A nanobody against a ribonuclease R winged-helix domain

The starting design was a nanobody that lay across a mostly helical face of its target, a ribonuclease R winged-helix domain-containing protein from Paraburkholderia. All structures and binding effects described here were computed, and none was measured. Residues are numbered sequentially along each chain, without an antibody numbering scheme.

The target sequence: MKRDQDLLWGILAVLEASEKGDENDDSIAAALGKTHPDVSFEAIRHHLLLLDDRGLAVQHGAGNWRITDIGHNAVASNPAHVTHMHTRLNQ

The starting nanobody: QVQLVESGGGLVQAGDSLRLACAASGITKSIVSIGWFRQAPGKEREYIARIHLKRKKGYYADSVKGRYTISRDNAKNTAYLQMNSLKPEDTANYYCAALEILFTPSGVRRHYYWGQGTQVTVSS

Here is the predicted structure of the unmutated complex.
Amino acid sequence: MKRDQDLLWGILAVLEASEKGDENDDSIAAALGKTHPDVSFEAIRHHLLLLDDRGLAVQHGAGNWRITDIGHNAVASNPAHVTHMHTRLNQ
Amino acid sequence: QVQLVESGGGLVQAGDSLRLACAASGITKSIVSIGWFRQAPGKEREYIARIHLKRKKGYYADSVKGRYTISRDNAKNTAYLQMNSLKPEDTANYYCAALEILFTPSGVRRHYYWGQGTQVTVSS
Repeated sequence: MKRDQDLLWGILAVLEASEKGDENDDSIAAALGKTHPDVSFEAIRHHLLLLDDRGLAVQHGAGNWRITDIGHNAVASNPAHVTHMHTRLNQ
Repeated sequence: QVQLVESGGGLVQAGDSLRLACAASGITKSIVSIGWFRQAPGKEREYIARIHLKRKKGYYADSVKGRYTISRDNAKNTAYLQMNSLKPEDTANYYCAALEILFTPSGVRRHYYWGQGTQVTVSS
């Protein structure tokens, strides 16, 4: 599945906006269904793993995810356009 | 309409403490956090701290961890930034900011509402 910078940002935004700070992957997919209608569940799972690799999100139980402190700071300090999020956050 | 009014800035000496306040009105359900940025002369606006409104947890940039504390008085819709052990490099205009996250058919959008700023000057 092709990596999508908008999808990485969308997933982080769902987790950031969450009242509890964690969401299961079904809820993440439902929240993004309007903004990313052509994205499969497998693509969302893949991008969650990419966020985990960067320390921006962490899996908490089967299928449940939460944003990390690094992820919260990325949402806050990220420029208005998310095209550079992956590159800037890793450098 | 979201409106943010900062107060508490001023001139202090290095090592002093200062507390900024941000009075917020018009906060909607899509507002996720209230926080603070700063801008020193000739530099870009820098994120420093924010408090998530629903989780009630503060988050901090590395540059200020351990020296700054963010809190909120829910009854007054006011966020506070306590700044300790101030250094000359903390000299900046400090802006309150409210972060809105919207999920729309055109995508996920992040939008900041800004206050007018309050100046903090730390002399050596």

The binder's CDR3 loop covered the target helix running from Trp9 to Ala17, using Ile101, Phe103, Val108 and Arg110. In CDR2, Arg50 formed a salt bridge with target Glu16, while Lys54 and Arg55 met the loop around target Glu19. Binder Tyr47, Tyr59, Tyr60 and Tyr112 lined a second helix, from target His72 to Ser77. Each mutant was made from the best design so far and compared with it.

The first mutant changed valine 32 to histidine and arginine 55 to lysine, and was a poorer predicted binder. Val32, in CDR1, had rested against target Glu16 and Ala17, and Arg55 had hydrogen-bonded to the backbone of target Leu15, Glu16 and Ser18. The mutant could not be placed reliably on the target, so neither swap can be singled out.

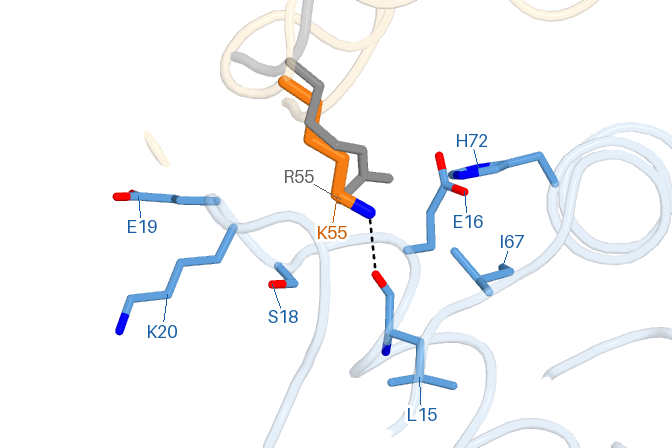
Arginine 55 to lysine near target Leu15, Glu16, Ser18 and Glu19, with the old side chain gray, the new one orange and the target's residues blue. Here and below, any dashes link polar atoms that lie close in one sampled model; the text follows the consensus of the predictions, so the two can differ.

Next came phenylalanine 103 to leucine with proline 105 to leucine, and predicted affinity was much lower. Phe103 had covered target Ala13, Val14 and Ala17, whereas Pro105 only grazed target Lys34. No dependable binding arrangement emerged. A smaller side chain may have left that nonpolar patch underfilled, though removing a proline can also loosen a loop.

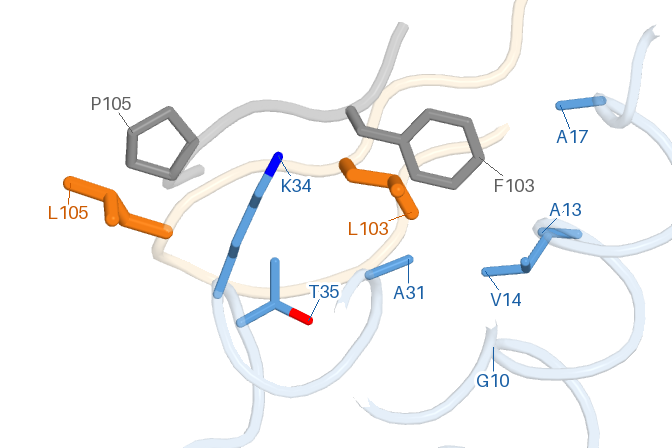
Phenylalanine 103 to leucine and proline 105 to leucine, with target Ala13, Val14, Ala17 and Lys34.

On its own, phenylalanine 103 to aspartate was predicted to be strongly deleterious. The mutant's position on the target was again uncertain. Alanine and valine side chains offer a carboxylate nothing in return for the water it must shed, which probably explains the loss.

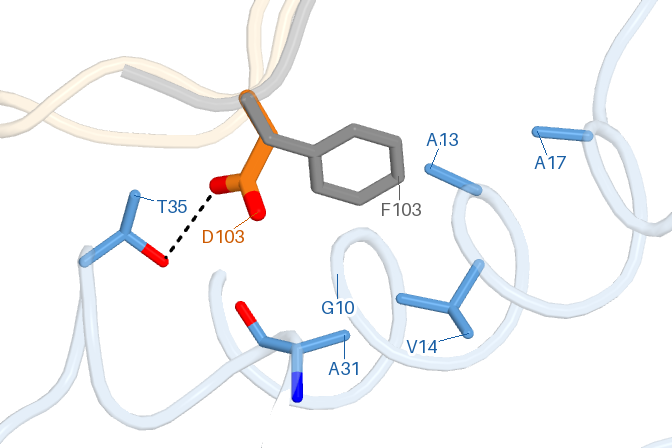
Phenylalanine 103 to aspartate beside target Ala13, Val14 and Ala17.

Changing leucine 99 to isoleucine was expected to reduce affinity. Leu99, at the base of CDR3, had only brushed target Glu16 and Val75, and the mutant gave no trustworthy complex. Such faint contacts do not explain the result, though branching next to the backbone might have disturbed the loop.

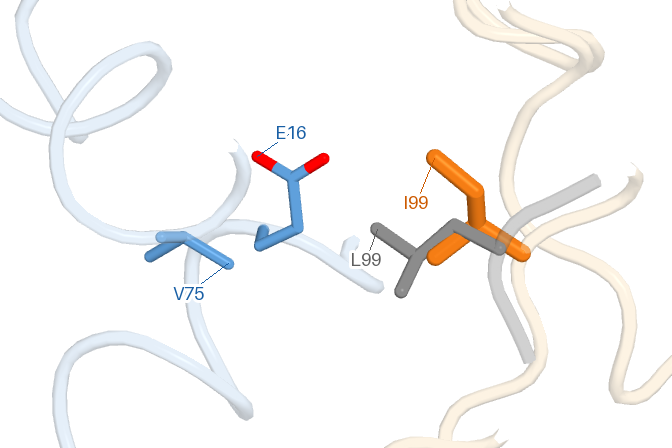
Leucine 99 to isoleucine, with target Glu16 and Val75.

Arginine 55 to alanine together with arginine 110 to glutamine gave a far poorer predicted binder. Arg55 had gripped the target loop around Ser18, and Arg110 had leaned on target Trp9 while hydrogen-bonding to the backbone of Val75. Shortening both may have removed too much contact at once, but the mutant's placement was too uncertain to tell.

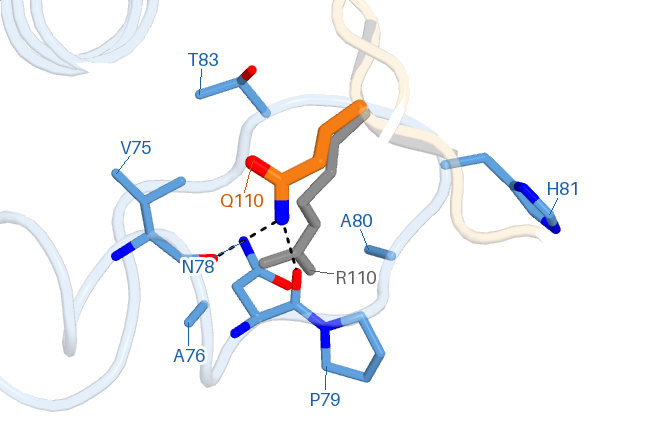
Arginine 110 to glutamine near target Val75, Ala76 and Asn78.

The single swap of arginine 110 to phenylalanine was predicted to be beneficial. The ring gave up the hydrogen bond to the target backbone but settled against Trp9, Ala13 and Val75. These form a nonpolar site between the two helices, which plausibly suits an aromatic ring better than a charged group. Although binder Lys54 lost its salt bridge to target Glu19, this mutant became the best design so far.

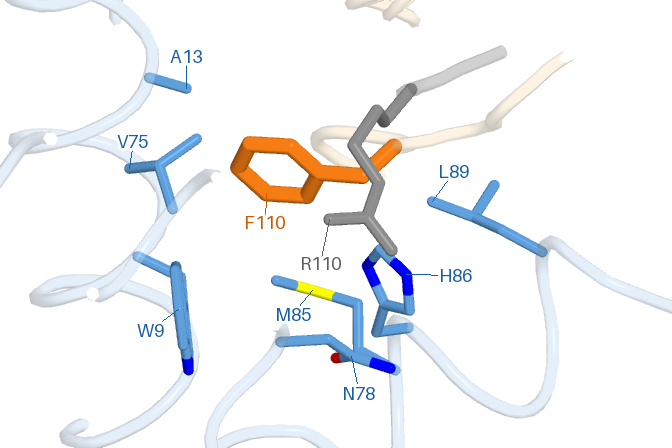
Arginine 110 to phenylalanine among target Trp9, Ala13 and Val75.

With Phe110 in place, isoleucine 34 to leucine and tyrosine 59 to phenylalanine were together predicted to be neutral. Position 34 had no lasting contact with the target in either form, and the ring at 59 lay against target His72 with or without its hydroxyl. The Lys54 salt bridge returned and the backbone of binder Tyr60 hydrogen-bonded to target Asn73, but neither swap was kept.

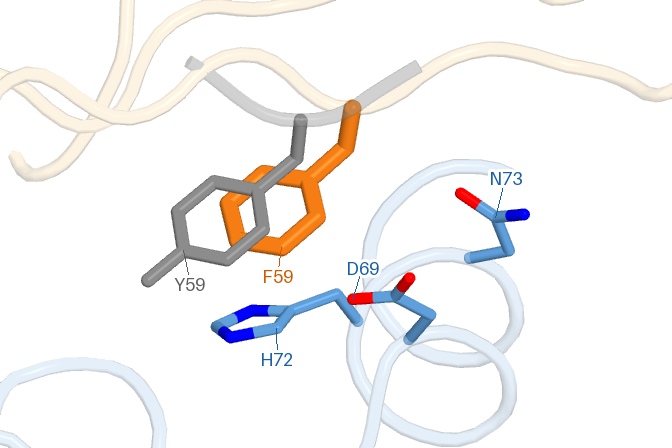
Tyrosine 59 to phenylalanine, with target Asp69, His72 and Asn73.

Predicted affinity fell sharply with phenylalanine 110 to tyrosine and tyrosine 112 to glutamate. Tyr110 stayed against target Ala13 and Val75, but now met Trp9 through a backbone hydrogen bond. Glu112 lost the tyrosine's contact and hydrogen bond with target Ala76 and touched Pro79 instead. Binder Arg50 also lost its salt bridge to target Glu16, so the damage may have spread beyond the swapped sites.

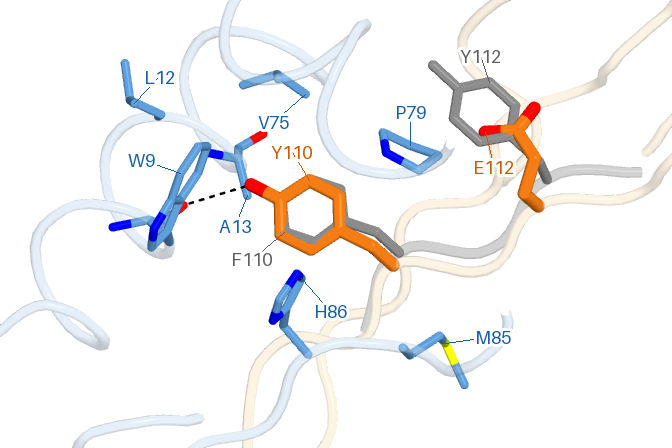
Phenylalanine 110 to tyrosine and tyrosine 112 to glutamate, with target Trp9, Ala13, Val75 and Pro79.

Another mutant took phenylalanine 103 to proline and phenylalanine 110 to valine, and was expected to reduce affinity greatly. The two rings had lain on either side of target Ala13, with Phe103 reaching Thr35 and Phe110 reaching Val75. No convincing complex was found. Both replacements are nonpolar but small, which suggests that hydrophobicity without bulk was not enough.

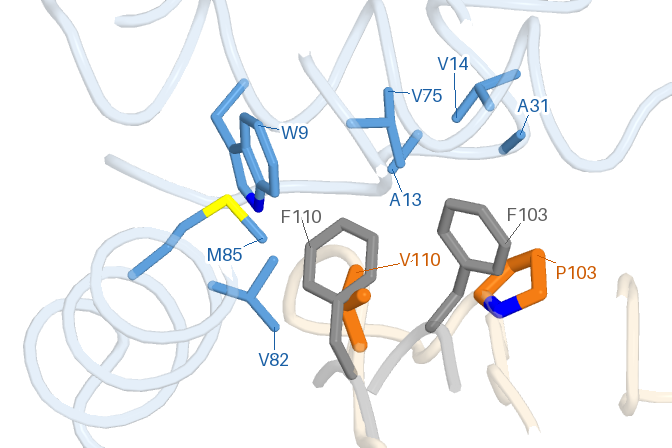
Phenylalanine 103 to proline and phenylalanine 110 to valine, near target Trp9, Ala13, Val14 and Val75.

Arginine 55 to leucine, paired with tyrosine 113 to tryptophan, made a better predicted binder. Leu55 still lay against target Lys20 and Gly21 but had none of the arginine's backbone hydrogen bonds, so those were evidently dispensable here. Position 113 made no persistent target contact before or after, and a salt bridge from binder Lys65 to target Asp69 disappeared. The contacts do not account for the gain, and neither swap can take sole credit. Both were carried forward into the new best design so far.

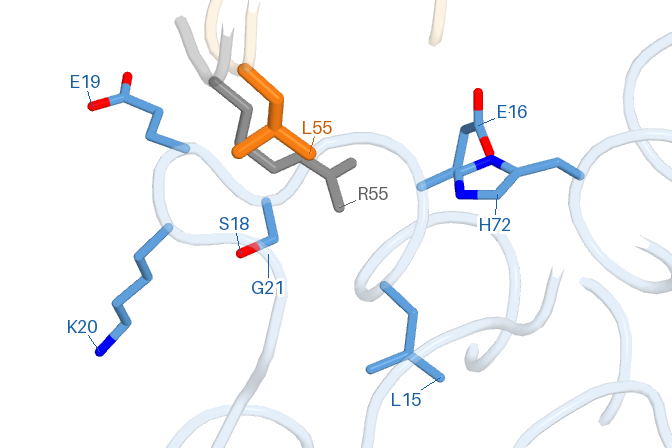
Arginine 55 to leucine beside the target loop containing Ser18, Glu19, Lys20 and Gly21.

From there, leucine 55 to tryptophan with phenylalanine 103 to valine was predicted to be highly deleterious. Trp55 touched the same target residues as the leucine, Lys20 and Gly21. Val103, however, left the Ala13, Val14 and Ala17 patch and only skimmed target Ala31. The binder shifted, and its Val108 came away from target Gly10 and Thr35. The lost ring seems the likelier cause.

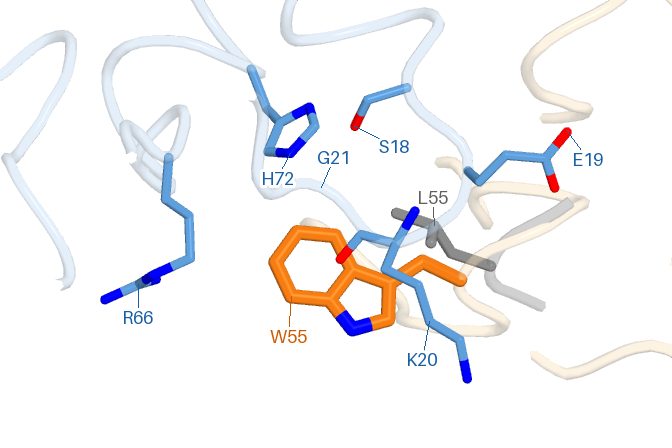
Leucine 55 to tryptophan, with target Glu19, Lys20 and Gly21.

Swapping phenylalanine 103 to leucine and tyrosine 112 to leucine left predicted affinity far lower. Leu103 made only glancing contact with target Ala13, Val14 and Thr35. Leu112 met target Pro79, where the tyrosine had hydrogen-bonded to Ala76 and lain against His81 and Val82. The binder moved on the target, consistent with leucine being an inadequate stand-in for these rings.

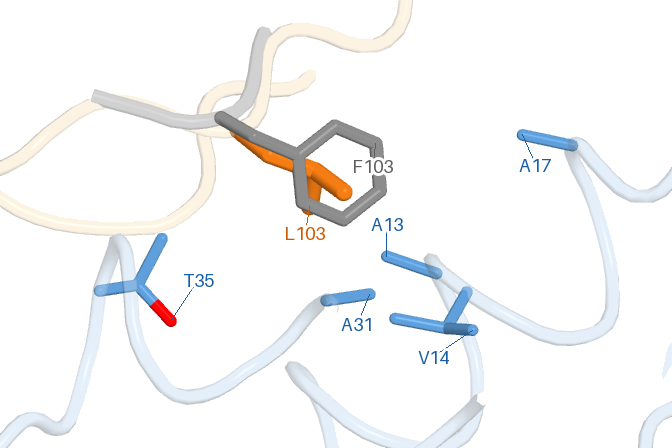
Phenylalanine 103 to leucine near target Ala13, Val14, Ala17 and Thr35.

Threonine 104 to valine with tyrosine 112 to phenylalanine produced a poorer predicted binder. Position 104 remained at the fringe, near target Thr35. Phe112 still touched target Ala76, but without the hydroxyl it lost the backbone hydrogen bond, and it exchanged His81 and Val82 for Pro79. That hydroxyl probably helps to position the ring, although the swap at 104 may have contributed.

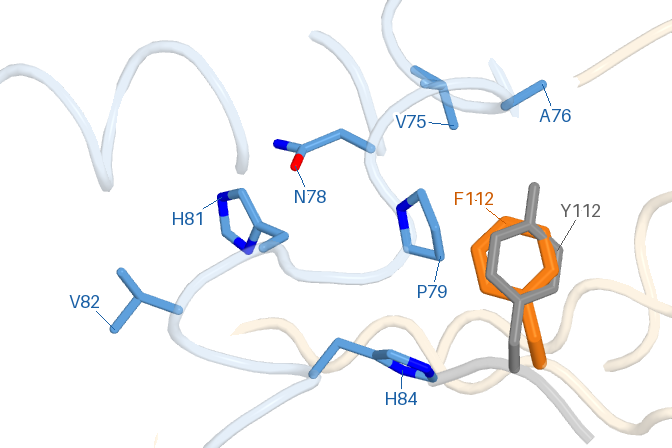
Tyrosine 112 to phenylalanine, with target Ala76, Pro79, His81 and Val82.

Lysine 54 to threonine, made alone, was expected to reduce affinity. Both side chains touched target Glu19, so the contacts reveal little. The lysine had formed a salt bridge there in some earlier designs, and its positive charge may have helped even without close pairing.

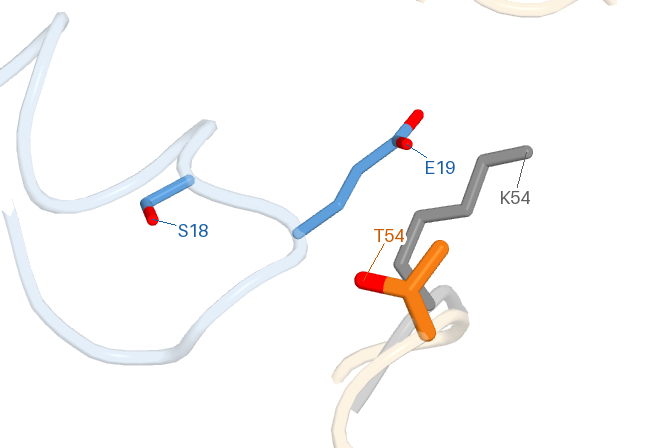
Lysine 54 to threonine next to target Ser18 and Glu19.

The combination of phenylalanine 103 to tyrosine and tryptophan 113 back to tyrosine was predicted to be severely deleterious. Tyr103 hydrogen-bonded to the backbone of target Ala13 and kept Val14 and Thr35, but no longer lay snugly against Ala13 and Ala17. Position 113 stayed out of steady contact. A hydroxyl may be unwelcome on this nonpolar patch, though the reversal at 113 could share the blame.

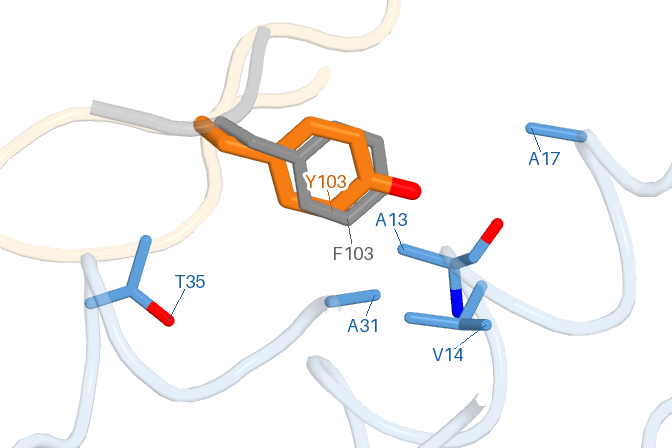
Phenylalanine 103 to tyrosine, with target Ala13, Val14, Ala17 and Thr35.

Predicted affinity was lower after leucine 99 to tyrosine and proline 105 to glutamate. Tyr99 turned a faint contact with target Glu16 into a hydrogen bond, while Glu105 merely brushed target Lys34. The binder shifted, pulling its Phe103 off target Ala17 and breaking the bond from Tyr112 to target Ala76. The new hydrogen bond apparently did not repay that disruption.

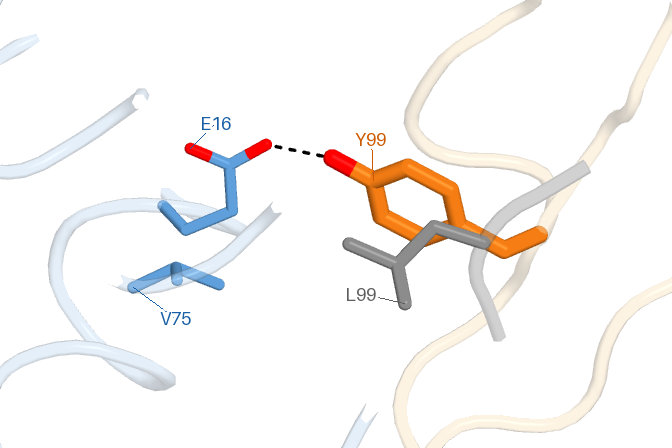
Leucine 99 to tyrosine near target Glu16 and Val75.

Lysine 54 to glutamate, along with tryptophan 113 to glutamine, yielded a much poorer predicted binder. It could not be positioned with any certainty. Lys54 had sat against target Glu19, where a negative charge would probably be repelled, in keeping with the threonine result. Trp113 had no regular target contact, and its share of the effect is unknown.

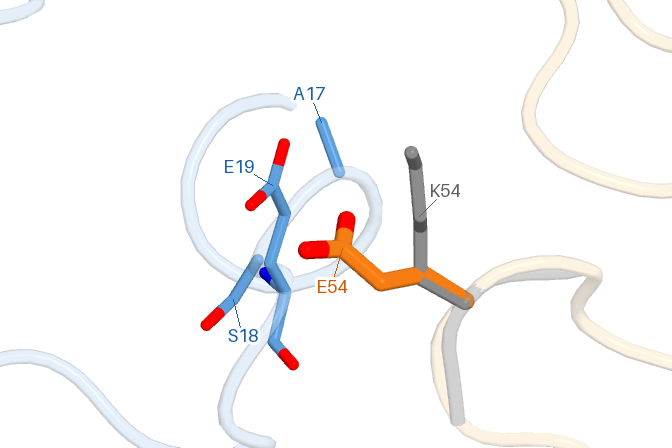
Lysine 54 to glutamate, with the mutant laid onto the earlier design's pose beside target Ala17, Ser18 and Glu19.

Tyrosine 59 to phenylalanine, now with proline 105 to aspartate, was expected to enhance affinity. Phe59 gave up a hydrogen bond to target His72 but lay against both His72 and Asp69, and binder Lys57 gained a salt bridge to Asp69. Asp105 made firmer contact with target Lys34 than the proline had. The opposite charges may help, although no salt bridge appeared there and glutamate had been part of a poorer mutant. Neither swap was tested alone, and both were kept in the best design so far.

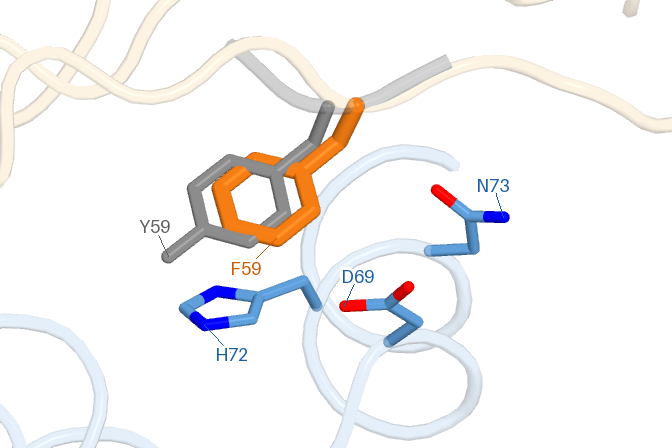
Tyrosine 59 to phenylalanine alongside target Asp69, His72 and Asn73.

With glycine 107 to aspartate and phenylalanine 110 to glutamine, predicted affinity was far lower. The binder shifted, and position 107 moved from the edge of target Thr35 to Val82. Gln110 hydrogen-bonded to target Trp9 and the backbone of Val75, Asn78 and His81, but lost the ring's contact with Ala13. Polar bonds seemingly could not replace nonpolar burial, though losing a flexible glycine may also have strained CDR3.

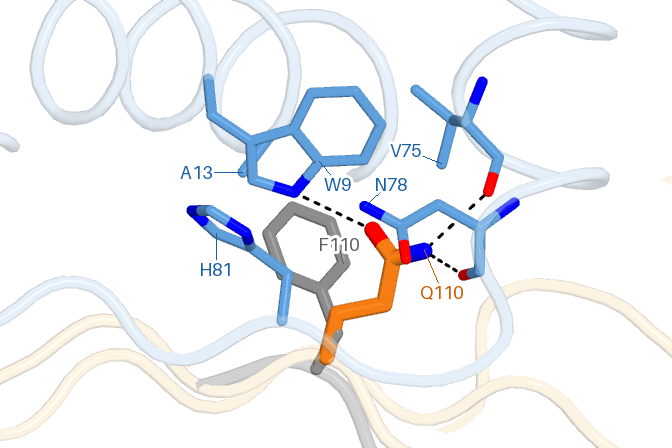
Phenylalanine 110 to glutamine among target Trp9, Ala13, Val75, Asn78 and His81.

The best design overall therefore carried five swaps: arginine 55 to leucine, tyrosine 59 to phenylalanine, proline 105 to aspartate, arginine 110 to phenylalanine and tyrosine 113 to tryptophan. It was a far better predicted binder than the starting design, with a confidently modelled interface.

Its sequence: QVQLVESGGGLVQAGDSLRLACAASGITKSIVSIGWFRQAPGKEREYIARIHLKLKKGFYADSVKGRYTISRDNAKNTAYLQMNSLKPEDTANYYCAALEILFTDSGVRFHYWWGQGTQVTVSS

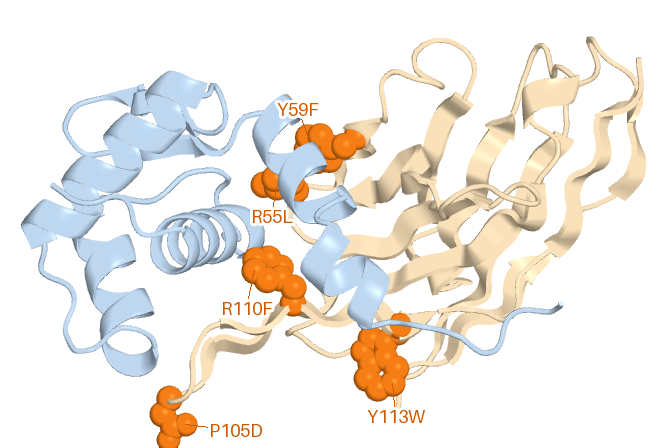
The whole final complex, with the target pale blue, the binder pale orange and the side chains that differ from the start as orange spheres.

For this target, the predictions favor phenylalanine at binder position 103, over target Ala13, Val14 and Ala17, and at 110, between target Trp9 and Val75. Position 112 did best as tyrosine, whose hydroxyl can reach the backbone of target Ala76. Around this aromatic core, they favor a positive charge at 54 facing target Glu19 and an unchanged leucine at 99. Binder Arg50 against target Glu16 and Tyr47 against target Asn73 remained in the final interface, but were never varied. Leu55 with Trp113, and Phe59 with Asp105, were favored as pairs.

The predictions argue against shrinking the core rings, making those at 103 and 110 more polar, or placing an acid opposite target Glu19. New hydrogen bonds repeatedly failed to rescue mutants that had lost close contact with the target's nonpolar patches, so those patches should be covered first.